Interviewer: What is the target?

Designer: A phosphopantetheine-binding protein from Flavobacterium psychroterrae, possibly just one domain of it. The site combines helical residues such as D8, L9, L53 and W80 with loop residues such as N54 and V85.

Interviewer: The target sequence is: QYVAPVTDLEIELVKIWQEVLGVETIGITDNFFELGGHSLSATVVINKIMKSLNIEISLRDFLFKNDIRGIAEVISEREWLTTEVSFKNEIII

The starting nanobody, numbered sequentially along its chain, is: QVQLQESGGGLVQPGGSLRLSCAASGDDFFIHTMGWYRQAPGHQRELVAVKRISSLAEYTESVKGRFTISRDNARKMVYLQMNSLKPEDTAVYYCNAIVSYPGLRSPELYDYWGQGTQVTVSS

Predicted complex (target, then binder):
Amino acid sequence: QYVAPVTDLEIELVKIWQEVLGVETIGITDNFFELGGHSLSATVVINKIMKSLNIEISLRDFLFKNDIRGIAEVISEREWLTTEVSFKNEIII
Amino acid sequence: QVQLQESGGGLVQPGGSLRLSCAASGDDFFIHTMGWYRQAPGHQRELVAVKRISSLAEYTESVKGRFTISRDNARKMVYLQMNSLKPEDTAVYYCNAIVSYPGLRSPELYDYWGQGTQVTVSS
Repeated sequence: QYVAPVTDLEIELVKIWQEVLGVETIGITDNFFELGGHSLSATVVINKIMKSLNIEISLRDFLFKNDIRGIAEVISEREWLTTEVSFKNEIII
Repeated sequence: QVQLQESGGGLVQPGGSLRLSCAASGDDFFIHTMGWYRQAPGHQRELVAVKRISSLAEYTESVKGRFTISRDNARKMVYLQMNSLKPEDTAVYYCNAIVSYPGLRSPELYDYWGQGTQVTVSS
């Protein structure tokens, strides 16, 4: 079942996976290895994520999650991405 | 360093539409959060829309359903589509970006602002 990307992070991750795996349609719950991925291609994906988004993810975390939704969750837990910018005027100065 | 330049403001009739653009320029930066703020004469600057890379866009209540924030990462452009404009939307609109630069560790975040573009909604 196809689950479309909705956040900018998910959209970018889909693009990166498409480039590396050569697969035209990728849902955010599709298993990386069932799409033809392996440890070497996972390393290529990790490097592209760093270059495109300035975000580091370990091979261990990548292999553990298996899909874009899971990888996006790991990335979203970064303290600096969770710093609040809200309608409460978080940028006060 | 990053520079933000807004464009697309102008005079429009109530019910009309405008699309604001924000061009971001500079060397080797990544935009993680982008926002649009506005300031009417005699009022404080208020947040209108914000979009973090990891979440859906959020809007102040008075513009929900009428305004849409978006981005084009390849062109380093940020947009605010403003539909069904009302006289109370009259303000100077500012683009805001929270960015990081390439580095070896968790990035430091830097906050940049554009110079503003005037939007005037009058009959």

How much of this is measured?

Designer: None of it: the structures are computed, and each outcome is a prediction of binding based on a model's rating of the interface.

Interviewer: The first step makes the replacements S54T in CDR2, and I98R and P107A in CDR3. What happens?

Designer: Predicted affinity increases, and this becomes the current lead. T54 rests against target S76, which serine only grazed. R98 trades isoleucine's contact with target V85 for a hydrogen bond to the T83 backbone, while A107 gives up proline's contact with W80. Arginine's reach may help, but the three effects can't be separated.

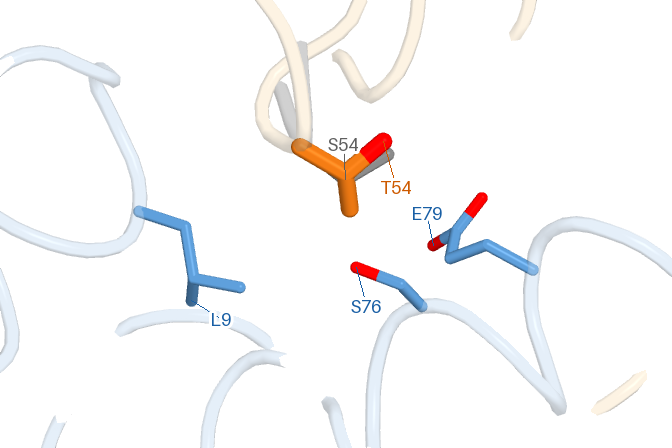
S54T beside target L9, S76 and E79, with the old side chain gray, the new one orange and target residues blue. Dashes in these pictures mark polar contacts in a single prediction; the text counts only contacts that most of the models share.

Interviewer: What about S106N in CDR3?

Designer: Predicted affinity is essentially unchanged, so the current lead stays. Serine only brushes target N54, and asparagine finds no lasting partner.

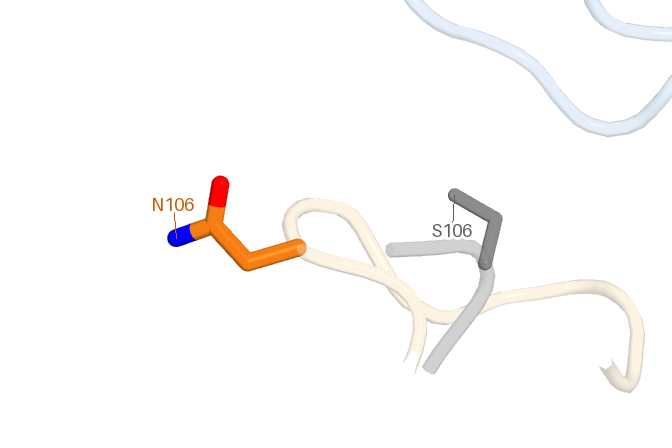
S106N, with no target residue close enough to be drawn.

Interviewer: And F30S in CDR1, with T54S and E58L in CDR2?

Designer: The predicted effect is strongly negative. No reliable pose emerges, so I can only describe what is removed: F30's ring lying along target residues K51 to N54, and T54's methyl group near S76. Losing that nonpolar surface is a plausible cause. E58 has no regular contact to lose.

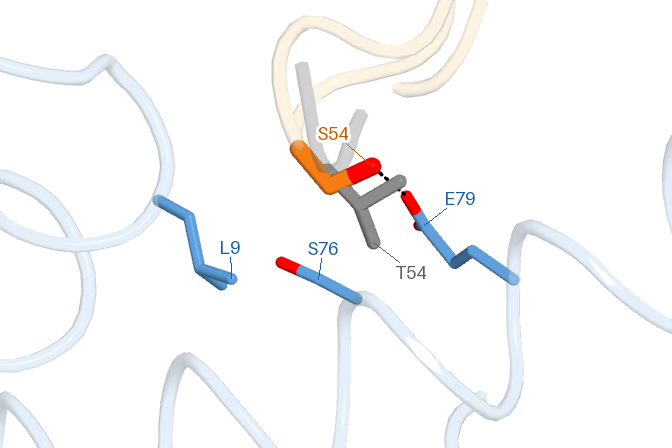
T54S with target L9, S76 and E79.

Interviewer: Suppose T54S comes with P102S and S106R in CDR3?

Designer: Predicted affinity is far lower, and the pose shifts. S54 still meets target S76 and adds a hydrogen bond to E79. S102 loses proline's faint touch on target N54, which R106 only skims, as serine did. These small contact changes don't explain the drop.

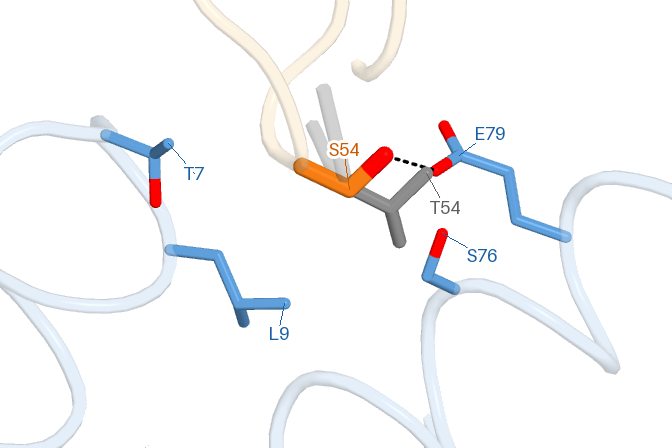
T54S with target T7, L9, S76 and E79.

Interviewer: How about H32K in CDR1, with S100K and Y101L in CDR3?

Designer: That is predicted to impair binding severely, leaving the placement uncertain. In the current lead, H32 lightly touches target L53 and I55, while S100 and the Y101 backbone hydrogen-bond to N54. Long, charged lysines may fit poorly in this partly nonpolar patch.

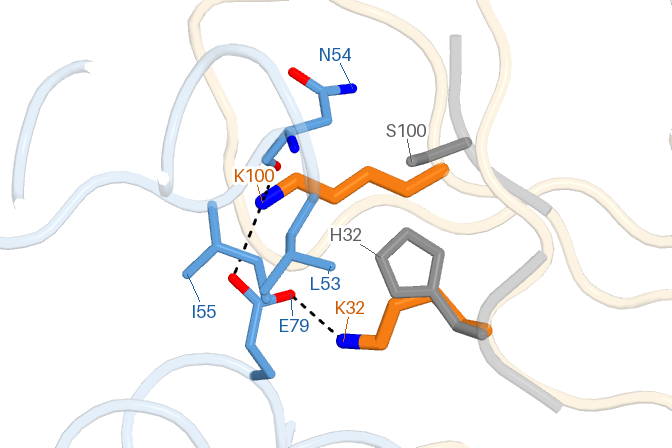
H32K and S100K with target L53, N54, I55 and E79.

Interviewer: Next, R52I and E58M in CDR2, with R98Y?

Designer: Predicted affinity decreases sharply, and no pose is trustworthy. Neither R52 nor E58 holds the target steadily here, but R98 bonds to the target's T83 backbone. Tyrosine may be unable to reproduce that bond, though the other replacements could also contribute.

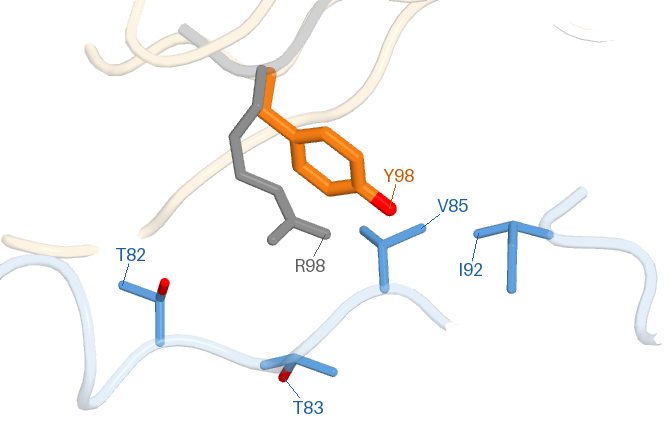
R98Y with target T82, T83, V85 and I92.

Interviewer: What do F30M, R52Q and, also in CDR2, S55A do?

Designer: Their predicted effect is very negative, with no dependable pose. Flexible methionine may substitute poorly for F30's flat ring against target K51 to N54. R52 lacks a steady partner and S55 only grazes target T7, which makes F30M a suspect without isolating it.

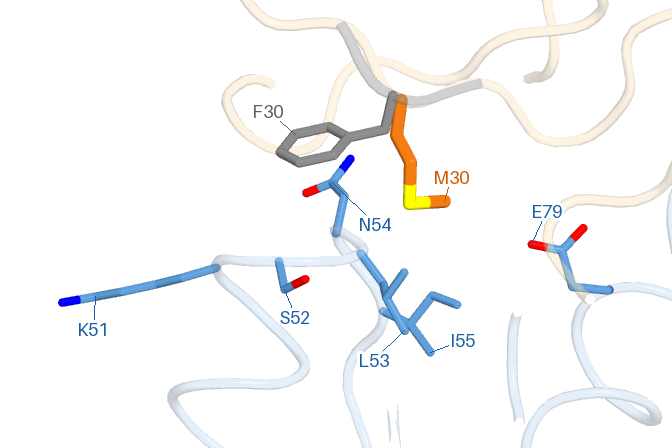
F30M with target K51, S52, L53, N54, I55 and E79.

Interviewer: And L109Y alone, in CDR3?

Designer: It is predicted to improve binding and joins the current lead. Leucine had no lasting contact, whereas tyrosine lies against target W80, probably because its broad ring suits tryptophan's aromatic surface. Elsewhere, binder R52 now meets target T82 and hydrogen-bonds to its backbone, and binder N96 reaches V85.

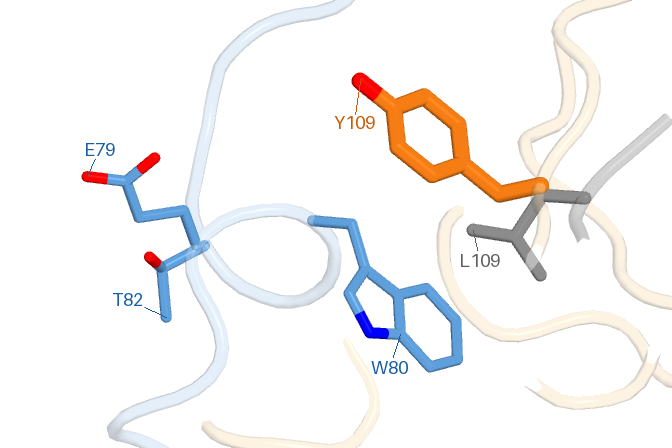
L109Y with target E79, W80 and T82.

Interviewer: What does P102S do by itself?

Designer: Predicted affinity is much lower, and the complex has no convincing pose. P102 hardly touches target N54, so contacts don't account for it. Proline restricts the backbone, and this version of CDR3 may depend on that restraint.

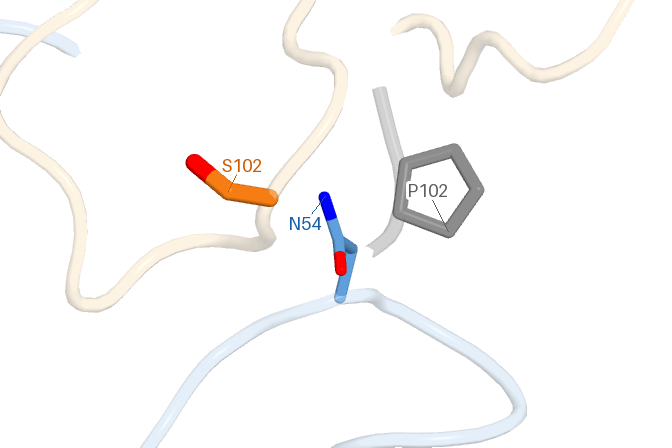
P102S with target N54.

Interviewer: Now T33V in CDR1, with S100H and S106N?

Designer: The predicted effect is positive, and all three enter the current lead. The pose shifts. V33, with a methyl in place of threonine's hydroxyl, settles against target L81, previously just grazed. H100 exchanges serine's hydrogen bond to target N54 for one to W80, and leans on that ring too. N106 goes from glancing contacts to meeting target R78 and hydrogen-bonding to W80.

Binder H32 and R52 also gain bonds to the target backbone at L53 and L81 respectively, while F30 leaves K51 and S52. S106N was neutral earlier, so any benefit from it probably depends on these new surroundings.

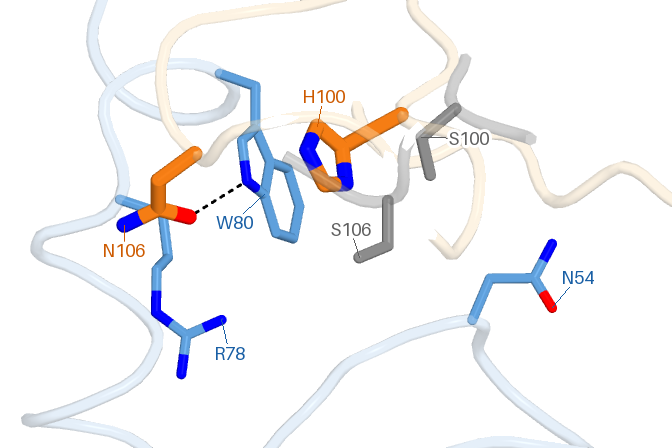
S106N and S100H with target N54, R78 and W80.

Interviewer: What about P102S on this background?

Designer: Predicted affinity holds about level, and the current lead keeps proline. P102 now sits against target M50 and N54; serine retains M50, and binder Y109 picks up target I92. Perhaps the added bonds around W80 steady the loop enough to make proline's rigidity less important.

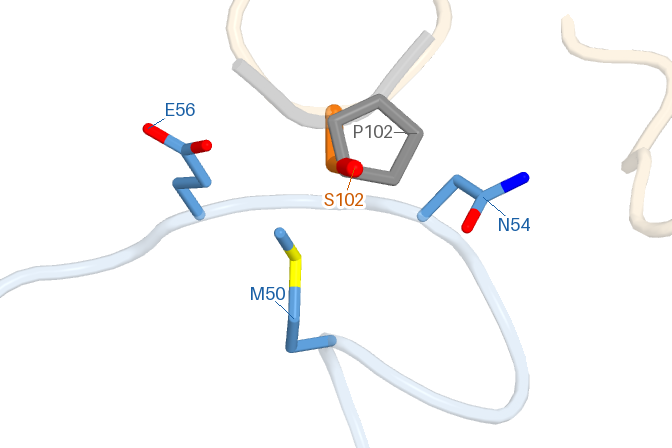
P102S with target M50, N54 and E56.

Interviewer: Then I53K in CDR2, with G103R and D111Y in CDR3?

Designer: Predicted affinity decreases steeply, and the pose is unresolved. I53 nestles against target D8 and L9, with backbone-to-backbone hydrogen bonds to them. Lysine might seem suited to D8, but could disturb that close, partly hydrophobic fit. G103 and D111 only skim target E56 and V85, although replacing glycine can also strain a loop.

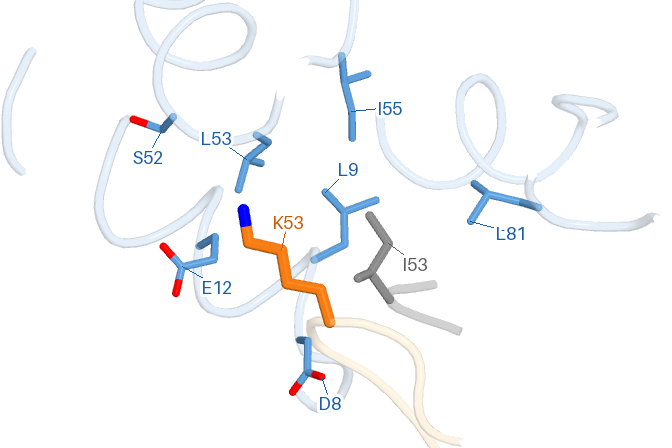
I53K with target D8, L9, E12, S52, L53, I55 and L81.

Interviewer: How do R52Y, Y109R and D111A fare?

Designer: They are predicted to impair binding greatly, with no credible arrangement of the complex. R52 lies along target L81 and T82 and bonds to the L81 backbone, while Y109 covers W80 and T83. Swapping arginine and tyrosine plausibly upsets both fits. D111's contact is marginal.

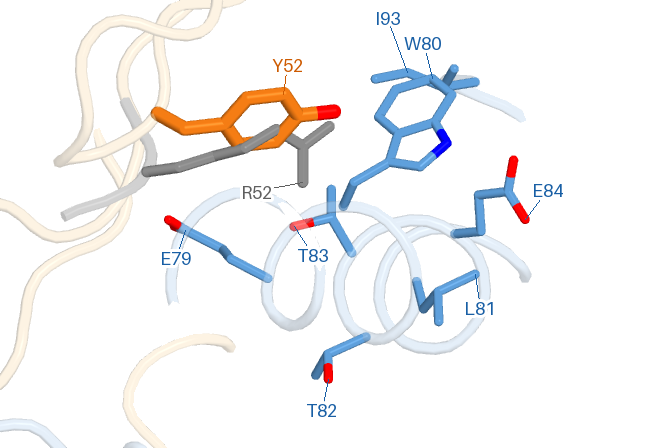
R52Y with target E79, W80, L81, T82, T83, E84 and I93.

Interviewer: And H32F, D111P and, in CDR2, L56F?

Designer: Predicted affinity is far lower, and the binder can't be placed with confidence. Phenylalanine keeps a ring at 32, near target I55 and W80, but lacks histidine's nitrogens for bonding to the L53 backbone. Extra bulk where L56 meets target V6, or proline's constraint on CDR3, could matter too.

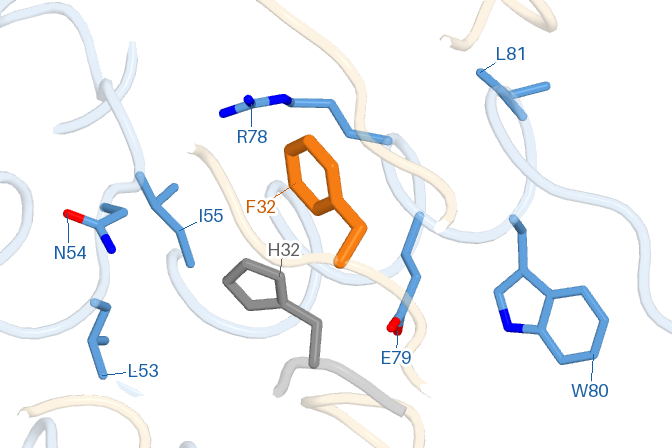
H32F with target L53, N54, I55, R78, E79, W80 and L81.

Interviewer: What follows from F30E, R98F and Y109F?

Designer: A strongly negative predicted effect, again without a reliable pose. Glutamate puts a charge where F30 meets target L53 and N54. Phenylalanine can't supply R98's side-chain hydrogen bonding to the target backbone at W80 and T83. Y109F preserves the ring, and this combination can't tell us whether the hydroxyl matters.

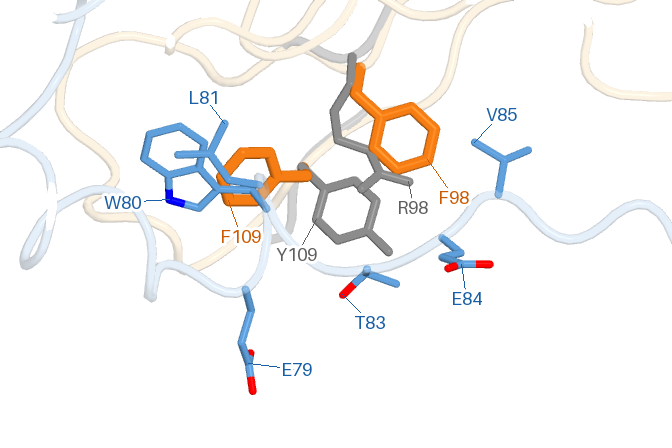
R98F and Y109F with target E79, W80, L81, T83, E84 and V85.

Interviewer: What if H100S restores the original serine?

Designer: Predicted affinity decreases, so histidine stays. Serine returns to hydrogen-bonding with target N54 and abandons W80. The pose shifts, and despite some new contacts, binder H32 loses its bond to L53, V33 its contact with L81, and K51 its salt bridge with D8. This isolates a contribution from H100, whose polar ring seems to help position the whole binder.

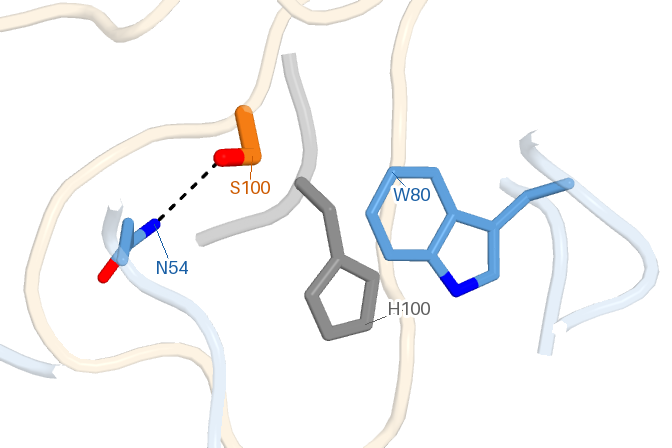
H100S with target N54 and W80.

Interviewer: And L56P?

Designer: The predicted effect is large and negative. Leucine rests against target V6, whereas proline makes no steady contact and the binder adopts a different pose. Proline probably both removes hydrophobic reach and distorts CDR2.

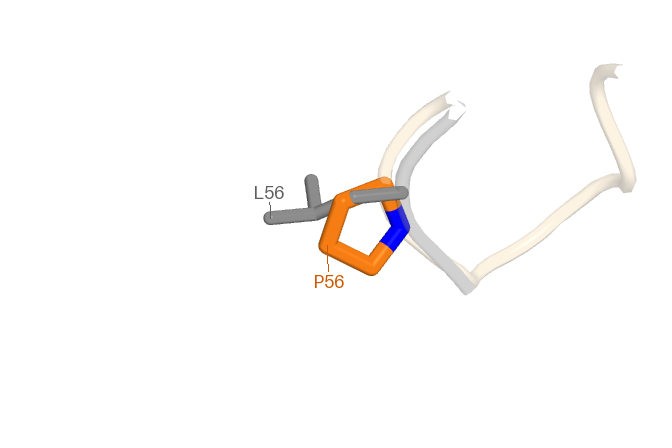
L56P, with no target residue close enough to be drawn.

Interviewer: Which design is best overall?

Designer: The one from step ten, carrying T33V, S54T, I98R, S100H, S106N, P107A and L109Y. Its predicted affinity is far higher than the starting design's, and its interface is confidently modelled.

Its sequence is: QVQLQESGGGLVQPGGSLRLSCAASGDDFFIHVMGWYRQAPGHQRELVAVKRITSLAEYTESVKGRFTISRDNARKMVYLQMNSLKPEDTAVYYCNARVHYPGLRNAEYYDYWGQGTQVTVSS

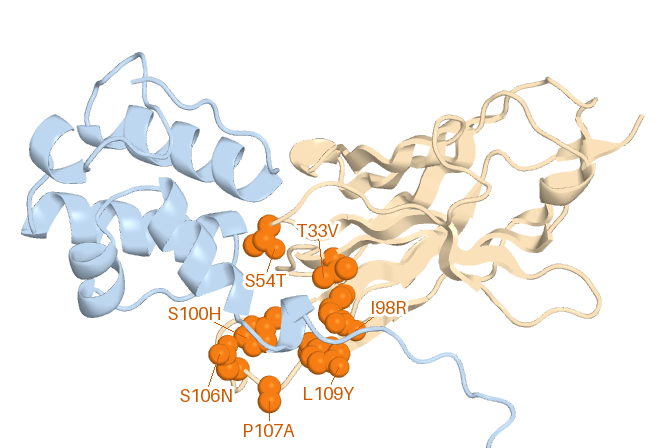
The whole final complex, with the target pale blue, the binder pale orange and side chains that differ from the start as orange spheres.

Interviewer: So what does this target want from a binder?

Designer: The predictions favor surrounding target W80 with rings and hydrogen-bonding groups: histidine at 100 and tyrosine at 109, each supported by a single replacement, alongside H32, R98 and N106. They also favor polar side chains that reach exposed target backbone, as H32, R52 and R98 do.

Around that, the favored design has nonpolar contacts from binder F30 to target L53, V33 to L81, I53 to L9 and L56 to V6. T54 meets target S76, K51 pairs with D8, and framework Y37 and W113 cover V85 and F87.

The predictions argue against proline at 56 and serine at 100, and tolerate serine at 102 only in the later background. More tentatively, since those replacements come in groups, avoid putting charge at 30 or 53, or trading the backbone-binding side chains at 32, 52 and 98 for bulky hydrophobic ones.